# Side-chain replacements in an antibody Fv against a ParE-like toxin

The starting design is a 235-residue antibody Fv modelled against a bacterial protein containing a ParE-like toxin domain from a type II toxin-antitoxin system.

Target sequence: MKIYQSSLFEKKVKKMTKAEKEALDREVKNIAENPNIGEEKKGDLKGVFVHKFKLKTNLYLLAYRRADKDLELVMIGSHENYYRDLKSYLKSK

Starting design: VH: QVQLVQSGAEVKKPGSSVKVSCKASGYSFNYYSISWVRQAPGQGLEYLGIILIILDLLNYNEKFKGRVTITADKSTSTAYMELSSLRSEDTAVYYCAREPTAEDEDFSIMAVWGQGTMVTVSS VL: DVVMTQSPLSLPVTLGQPASISCRSSQSLLDFKGDTLLYWFQQRPGQSPRRLIYEASNRDSGVPDRFSGSGSGTDFTLKISRVEAEDVGVYYCMQDLLRPRTFGQGTKLEIK

Predicted structure:
């Protein structure tokens, strides 16, 4: 299984600390082992899964899509305005 | 001292593959991304792809989809770029580069680049 | 793909005189958080590229203050206030808003 990242995901992760990247690695591995762990979205976000997890004191949402045997990590962010930004990003693609 | 040292020049036949190595030293290899760029003789720069090493996350230029494979070996602090089904148009200098980050002293170092690897594809 | 267009492609300059390089993108490089994802690189003869300017206007550490970047939206400029002999090389703009990353054609700076 190959795991791809969007440019939006990459830019957010670039600014994370070492500890945050290690925690994110654990969550990405959890998704890879069970791609159905995230909640599959409907409507404008059909085909997008969102996995929620805590990182320090914050709740993070990780949006991903399945493509054949592979995964694409689309967006990671906190709850505030997350779905608005995710819809906007995907519409611009 | 942060360094990226690439493997030596290669001459390849059309239809074959090449695998260029990029050995990193002087920093925490796993926590950075390595990008790959090429430059055909007398031409500009072209992006191939990037790997975020700790999570093994990839992004490829779609132009090279199916032909490019980027990997990393954490135990040897070495990134690799493999290009398959080589054509004469793939003749270029291939560079690896470490992506800057806001976390550390990255702004004191101009985006660290390897020395380049000349790949010549000819029959 | 986002098309990056540089001008001029060849820039002969007298030592000590200013130089100005234009870069235009086919779409705005402003991201949703307000950052402008435009970068400038220098490639001296026989060397690897090096980054000069990040996010349109921020000079990398160790880059002489005679280099400055400006612009927004789709129009960007790299300026050298007084050209020195060591400034000879090719200058590239690059966008990092959308994948694939794309570069301008390059501007070759030469001393007259």
């Amino acid at each position: 299984m190959k795991i791809y990242q969007s440019s939006l995901f990459e830019k957010k992760v670039k600014k994370m600390t070492k500890a945050e990247k290690e925690a994110l690695d654990r969550e990405v591995k959890n998704i890879a082992e069970n791609p159905n762990i995230g909640e599959e979205k409907k409507g404008d976000l059909k085909g997008v899964f969102v996995h929620k997890f805590k990182l320090k004191t914050n709740l993070y949402l990780l949006a991903y899509r399945r493509a054949d045997k592979d995964l694409e990590l689309v967006m990671i962010g906190s709850h505030e305005n997350y779905y608005r930004d995710l819809k906007s990003y995907l519409k611009s693609k | 001292q942060v360094q990226l040292v690439q493997s030596g020049a290669e001459v390849k036949k059309p239809g074959s593959s090449v695998k260029v190595s990029c050995k990193a030293s002087g920093y925490s290899f796993n926590y950075y991304s390595i990008s790959w760029v090429r430059q055909a003789p007398g031409q500009g720069l072209e992006y191939l792809g990037i790997i975020l090493i700790i999570l093994d996350l990839l992004n490829y230029n779609e132009k090279f989809k199916g032909r490019v494979t980027i990997t990393a070996d954490k135990s040897t602090s070495t990134a690799y770029m493999e290009l398959s089904s080589l054509r004469s148009e793939d003749t270029a200098v291939y560079y690896c580069a470490r992506e800057p980050t806001a976390e550390d002293e990255d702004f004191s170092i101009m985006a660290v680049w390897g020395q380049g690897t000349m790949v010549t594809v000819s029959s | 793909d986002v098309v990056m267009t540089q001008s001029p492609l060849s820039l002969p300059v007298t030592l000590g005189q200013p130089a100005s390089i234009s870069c235009r993108s086919s779409q705005s490089l402003l991201d949703f958080k307000g950052d402008t994802l435009l970068y400038w690189f220098q490639q001296r003869p026989g060397q690897s590229p090096r980054r000069l300017i990040y996010e349109a206007s921020n000079r990398d550490s160790g880059v002489p203050d005679r280099f400055s970047g400006s612009g927004s939206g789709t129009d960007f400029t790299l300026k050298i206030s007084r050209v020195e002999a060591e400034d000879v090389g090719v200058y590239y703009c690059m966008q990092d808003l959308l994948r694939p990353r794309t570069f301008g054609q390059g501007t070759k700076l030469e001393i007259k």

All structures and changes in binding described here are predicted, not measured. Binder residues carry the prefix VH or VL and are numbered sequentially along each chain. Unprefixed residues belong to the target.

CDR-H2 lies along the target strand from Ile3 to Gln5 and sets leucines against Phe9, Val13, Leu24 and Val28. CDR-H1 and CDR-H3 meet the region around Lys18 and Lys21, while VL covers the helix bearing Ser7, Glu10 and Lys11. Each mutant is compared with the baseline, the best design up to that point.

## VH Asn59Asp and VL Lys33Asp

VH Asn59 hydrogen-bonds to the Gln5 backbone, while VL Lys33 has no lasting contact. Per the model, binding moves sharply upward, and this mutant becomes the baseline.

VH Asp59 only grazes Gln5, but VL Asp33 forms salt bridges with Lys11 and Lys12, and VL Asp31 gains one with Lys11. Reversing a positive charge beside these lysines probably helps, although neither replacement is tested alone.

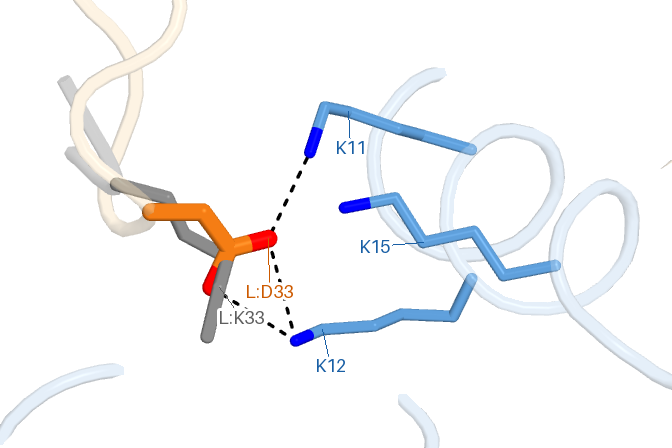
VL Lys33Asp beside Lys11, Lys12 and Lys15, with the old side chain gray, the new one orange and target residues blue. These views use one predicted model apiece and draw its polar contacts as dashes; the discussion ignores those that don't recur across predictions.

## VH Tyr31Asn and VL Asp33Tyr

VH Tyr31 rests against Lys18 and Glu22 and hydrogen-bonds to Lys21 and Glu22. VL Asp33 pairs with Lys11 and Lys12. With both replaced, predicted binding drops steeply, and the baseline stands.

The model cannot place this mutant reliably. Losing aromatic packing and charge pairing together is a plausible cause.

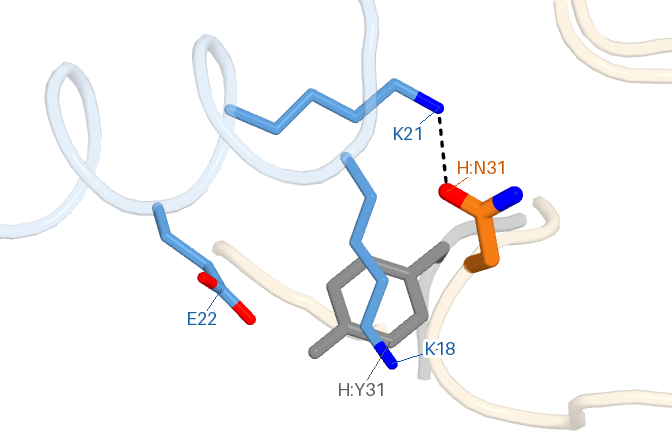
VH Tyr31Asn with Lys18, Lys21 and Glu22.

## VH Ile54Asp and VH Ile109Trp

VH Ile54 lies against Lys21 and Glu22, whereas VH Ile109 makes no consistent contact. The pair is expected to weaken the complex greatly and is discarded.

No dependable binding geometry emerges. Aspartate may be repelled by Glu22 and Asp25, or tryptophan may crowd CDR-H3.

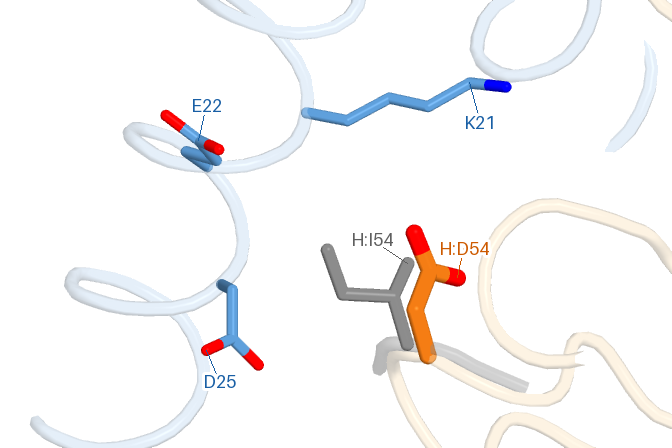
VH Ile54Asp with Lys21, Glu22 and Asp25.

## VH Ile50Asn and VH Leu57Met

VH Ile50 brushes Gln5 and Glu10, and VH Leu57 contacts Ile3, Gln5, Phe9 and Leu73. These replacements are expected to lower affinity and are not kept.

The asparagine remains peripheral, and the methionine loses Ile3. Poorer hydrophobic fit may outweigh new contacts elsewhere, including a hydrogen bond from VH Ser33 to Glu10.

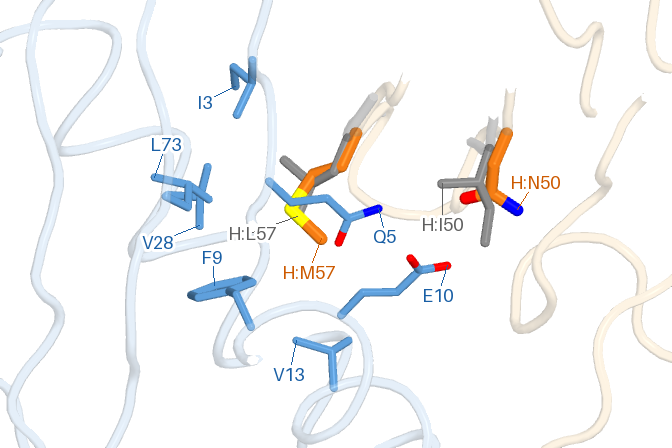
VH Leu57Met and VH Ile50Asn near Ile3, Gln5, Phe9, Glu10 and Leu73.

## VH Glu99Leu and VL Asp31Gly

VH Glu99 forms a salt bridge with Lys14 but sits near the like-charged Glu10. VL Asp31 pairs with Lys11. Modelled binding moves downward, so the baseline stays.

The leucine merely skims Glu10, and the glycine holds no contact. Losing both salt bridges apparently costs more than relieving the repulsion returns.

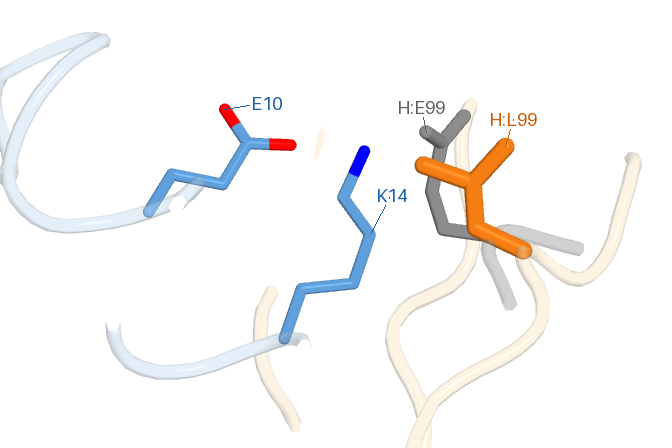
VH Glu99Leu with Glu10 and Lys14.

## VH Ile54Met and VH Ala102Val

VH Ile54 contacts Lys21 and Glu22, while VH Ala102 touches Lys15 and shares a backbone hydrogen bond with Lys14. Binding holds about steady, per the model, and the baseline is retained.

Methionine also reaches Asp25, while valine keeps Lys15 but loses the hydrogen bond. These changes may cancel.

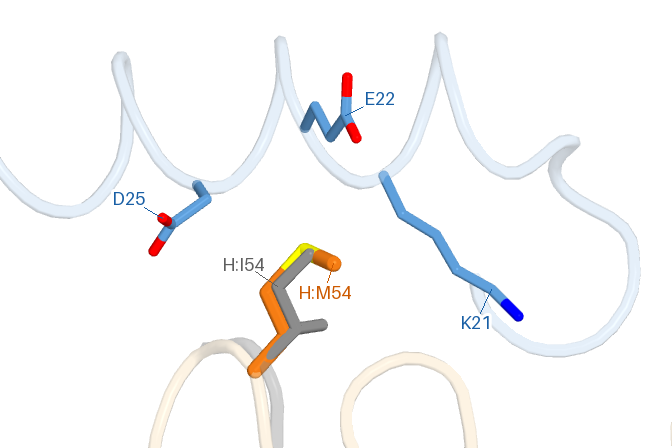
VH Ile54Met with Lys21, Glu22 and Asp25.

## VH Ile109Ala

VH Ile109 has no persistent target contact. Shortening it is expected to leave the complex essentially unchanged, and the baseline stands.

Alanine makes no contact either, suggesting that this side chain matters little in the present loop.

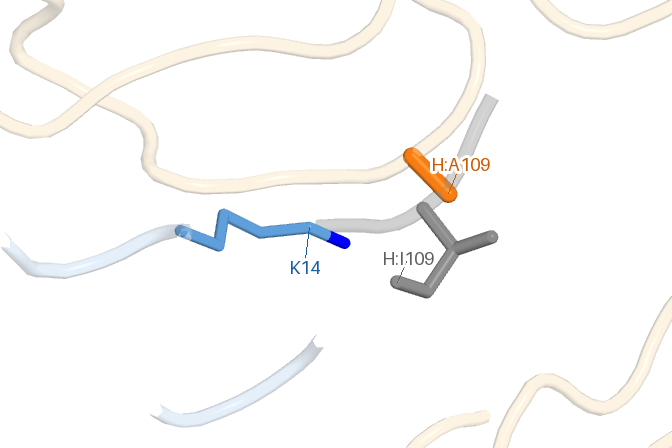
VH Ile109Ala with Lys14.

## VH Leu58Ile

VH Leu58 pairs its backbone with those of Ile3 and Gln5 and leans on Tyr4. The replacement is expected to lower affinity severely and is rejected.

Isoleucine loses these contacts, and VH Tyr60 also leaves Tyr4. Branching closer to the backbone may disturb the strand pairing, even though the two side chains are isomers.

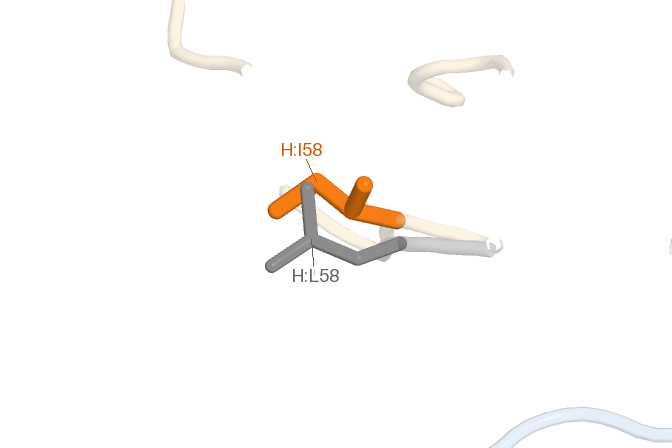
VH Leu58Ile, with the old binder laid onto the new pose and no target residue near enough to draw.

## VH Leu57Ala and VH Ser108Gly

VH Leu57 touches Ile3, Gln5, Phe9 and Leu73, while VH Ser108 has no regular target partner. Per the model, binding moves upward, and both replacements enter the baseline.

VH Ala57 touches only Gln5, adding a backbone hydrogen bond, and the glycine makes no contact. VH Leu55 gains Phe9 and VH Tyr31 settles against Lys21, though VL Asp35 loses a salt bridge with Lys15. CDR-H2 may seat better, or CDR-H3 may benefit from flexibility.

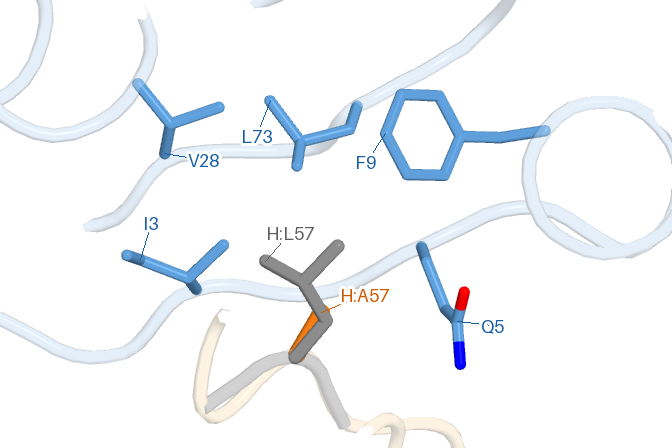
VH Leu57Ala with Ile3, Gln5, Phe9, Val28 and Leu73.

## VH Tyr31Asn and VH Ile54Asn

VH Tyr31 covers Lys18, Lys21 and Glu22, and VH Ile54 covers Lys21, Glu22 and Asp25. With two asparagines, predicted binding drops, and the baseline stays.

VH Asn31 scarcely reaches Lys18, VH Asn54 hydrogen-bonds to Asp25, and VH Leu52 loses Val13. The new bond and salt bridges gained elsewhere seem insufficient to offset the lost packing.

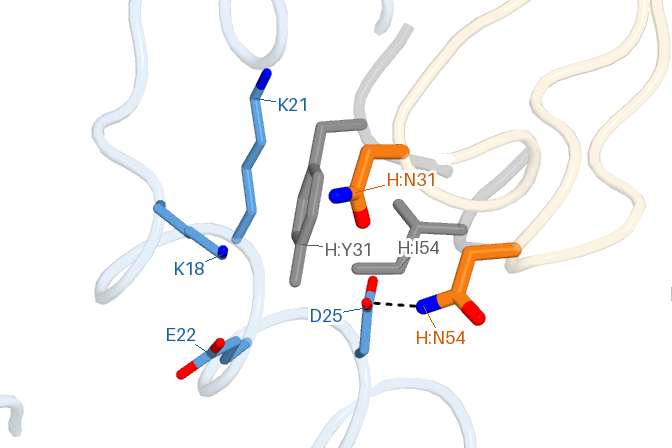
VH Tyr31Asn and VH Ile54Asn with Lys18, Lys21, Glu22 and Asp25.

## VH Thr101His and VH Glu105Asp

VH Thr101 hydrogen-bonds to Lys21 and the Lys14 backbone, while VH Glu105 lacks a stable contact. The pair is expected to leave the complex about as strong and is not adopted.

Histidine preserves both bonds and aspartate stays unengaged, which probably explains the tolerance. VH Ala102 loses its contacts as VL Asp35 regains Lys15.

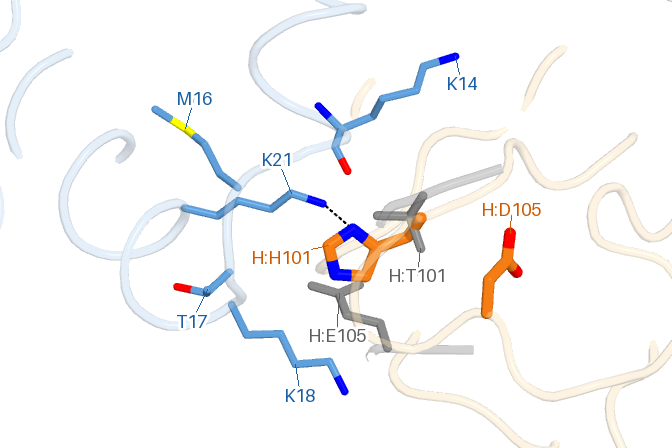
VH Thr101His and VH Glu105Asp with Lys14, Met16, Thr17, Lys18 and Lys21.

## VH Ile109Ala beside VH Gly108

VH Ile109 still has no lasting contact, but the baseline now carries VH Ala57 and VH Gly108. Here alanine is expected to raise affinity, and it joins the baseline.

It only grazes Lys14, yet the VH Gly108 backbone now hydrogen-bonds to that lysine and VH Glu99 presses against it. Two small neighbours may let the loop approach more closely. A replacement that is neutral in one background can thus help in another.

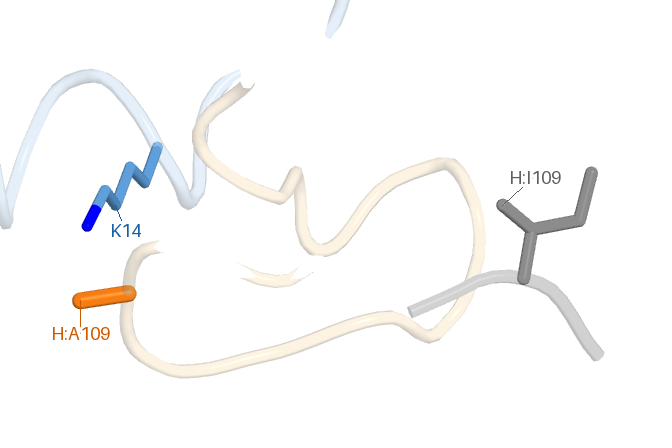
VH Ile109Ala near Lys14, with the old binder laid onto the new pose.

## VH Ala57Val and VH Gly108Ser

VH Ala57 and VH Gly108 make backbone hydrogen bonds to Gln5 and Lys14, respectively. Computed binding moves downward, and the baseline is kept.

Valine touches Ile3 and Gln5, but both bonds disappear, VH Leu55 loses Val28 and VH Glu99 no longer packs against Lys14. Added bulk at either site may displace its loop.

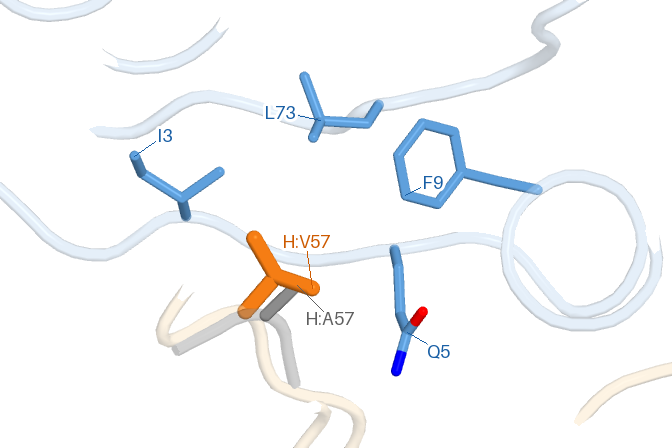
VH Ala57Val with Ile3, Gln5, Phe9 and Leu73.

## VH Tyr31Thr and VH Ala102Tyr

VH Tyr31 engages Lys18, Lys21 and Glu22, and VH Ala102 bonds to the Lys14 backbone. Binding holds roughly steady, per the model, leaving the baseline in place.

Threonine keeps Lys18 and the backbone bond to Lys21 but loses Glu22. VH Tyr102 adds Lys15, Met16 and Thr17, while VH Thr101 loses its hydrogen bonds. Gains and losses plausibly balance.

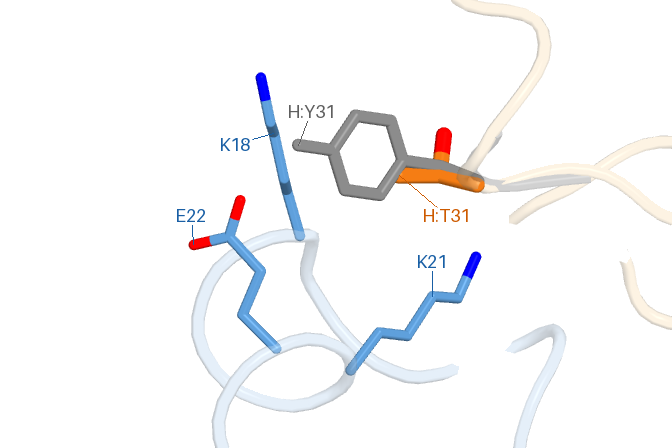
VH Tyr31Thr with Lys18, Lys21 and Glu22.

## VH Ile54Asn and VL Arg99Glu

VH Ile54 spans Lys21, Glu22 and Asp25, while VL Arg99 touches Ser7 and pairs with Glu10. The replacements are expected to weaken the complex and are set aside.

VL Glu99 trades Glu10 for a salt bridge with Lys93 and hydrogen-bonds to Tyr89 and the Ser7 backbone. VH Asn54 makes only glancing contact. Its lost packing may be responsible, but the charge reversal could also contribute.

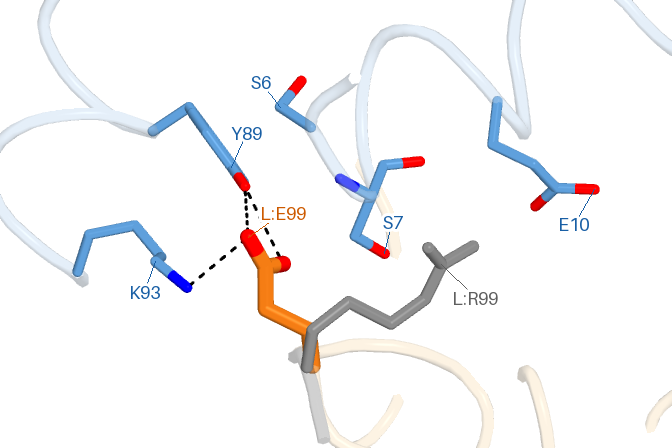
VL Arg99Glu with Ser6, Ser7, Glu10, Tyr89 and Lys93.

## VH Ile54Tyr

VH Ile54 again starts against Lys21, Glu22 and Asp25. Tyrosine is expected to leave affinity largely intact, and the baseline stands.

The ring contacts Val13 and Lys21, while VH Leu52 shifts from Val13 to Gln5, Phe9 and Glu10. The site appears able to repack around a larger side chain.

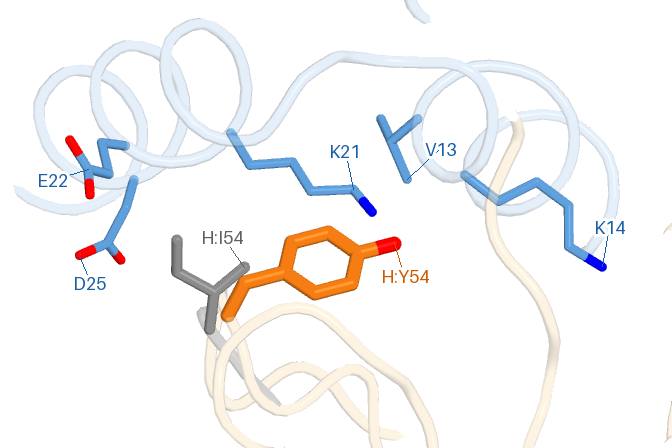
VH Ile54Tyr with Val13, Lys14, Lys21, Glu22 and Asp25.

## VH Leu55Asp

VH Leu55 nestles among Phe9, Leu24, Asp25 and Val28. Per the model, binding moves far downward, and the mutant is discarded.

No reliable pose remains to inspect. A carboxylate would probably be costly to bury in this mostly hydrophobic patch, especially beside Asp25.

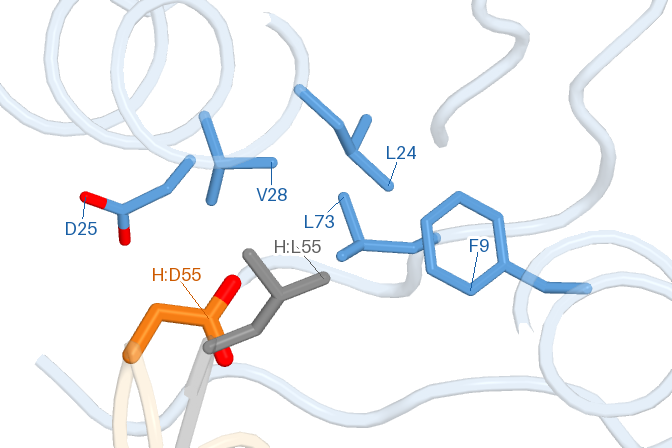
VH Leu55Asp with Phe9, Leu24, Asp25, Val28 and Leu73.

## The resulting design

The best design carries VH Leu57Ala, VH Asn59Asp, VH Ser108Gly, VH Ile109Ala and VL Lys33Asp. Its interface is confidently modelled, and its predicted binding is far better than that of the start.

Final design: VH: QVQLVQSGAEVKKPGSSVKVSCKASGYSFNYYSISWVRQAPGQGLEYLGIILIILDALDYNEKFKGRVTITADKSTSTAYMELSSLRSEDTAVYYCAREPTAEDEDFGAMAVWGQGTMVTVSS VL: DVVMTQSPLSLPVTLGQPASISCRSSQSLLDFDGDTLLYWFQQRPGQSPRRLIYEASNRDSGVPDRFSGSGSGTDFTLKISRVEAEDVGVYYCMQDLLRPRTFGQGTKLEIK

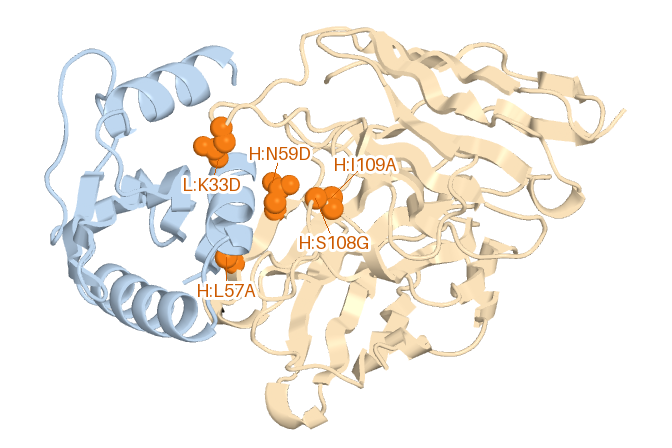
The whole final complex, with the target pale blue, the binder pale orange and side chains that differ from the start as orange spheres.

## What the target wants from a binder

The predictions favor a hydrophobic CDR-H2, with VH Leu55 against Phe9, Leu24 and Val28, and VH Leu58 along the target strand. Single replacements argue against aspartate at the former and isoleucine at the latter. VH position 54 accommodates isoleucine, methionine or tyrosine, and VH position 31 tyrosine or threonine. Asparagine at either, or aspartate at VH 54, appears only in poorer double mutants.

Around Lys11, Lys12, Lys14 and Lys15, the predictions favor acidic partners at VL 31, VL 33 and VH 99, although that evidence also comes from paired replacements. They also favor small residues in combination: alanine at VH 57, glycine at VH 108 and alanine at VH 109. These accompany backbone hydrogen bonds to Gln5 and Lys14, so added bulk there is best avoided.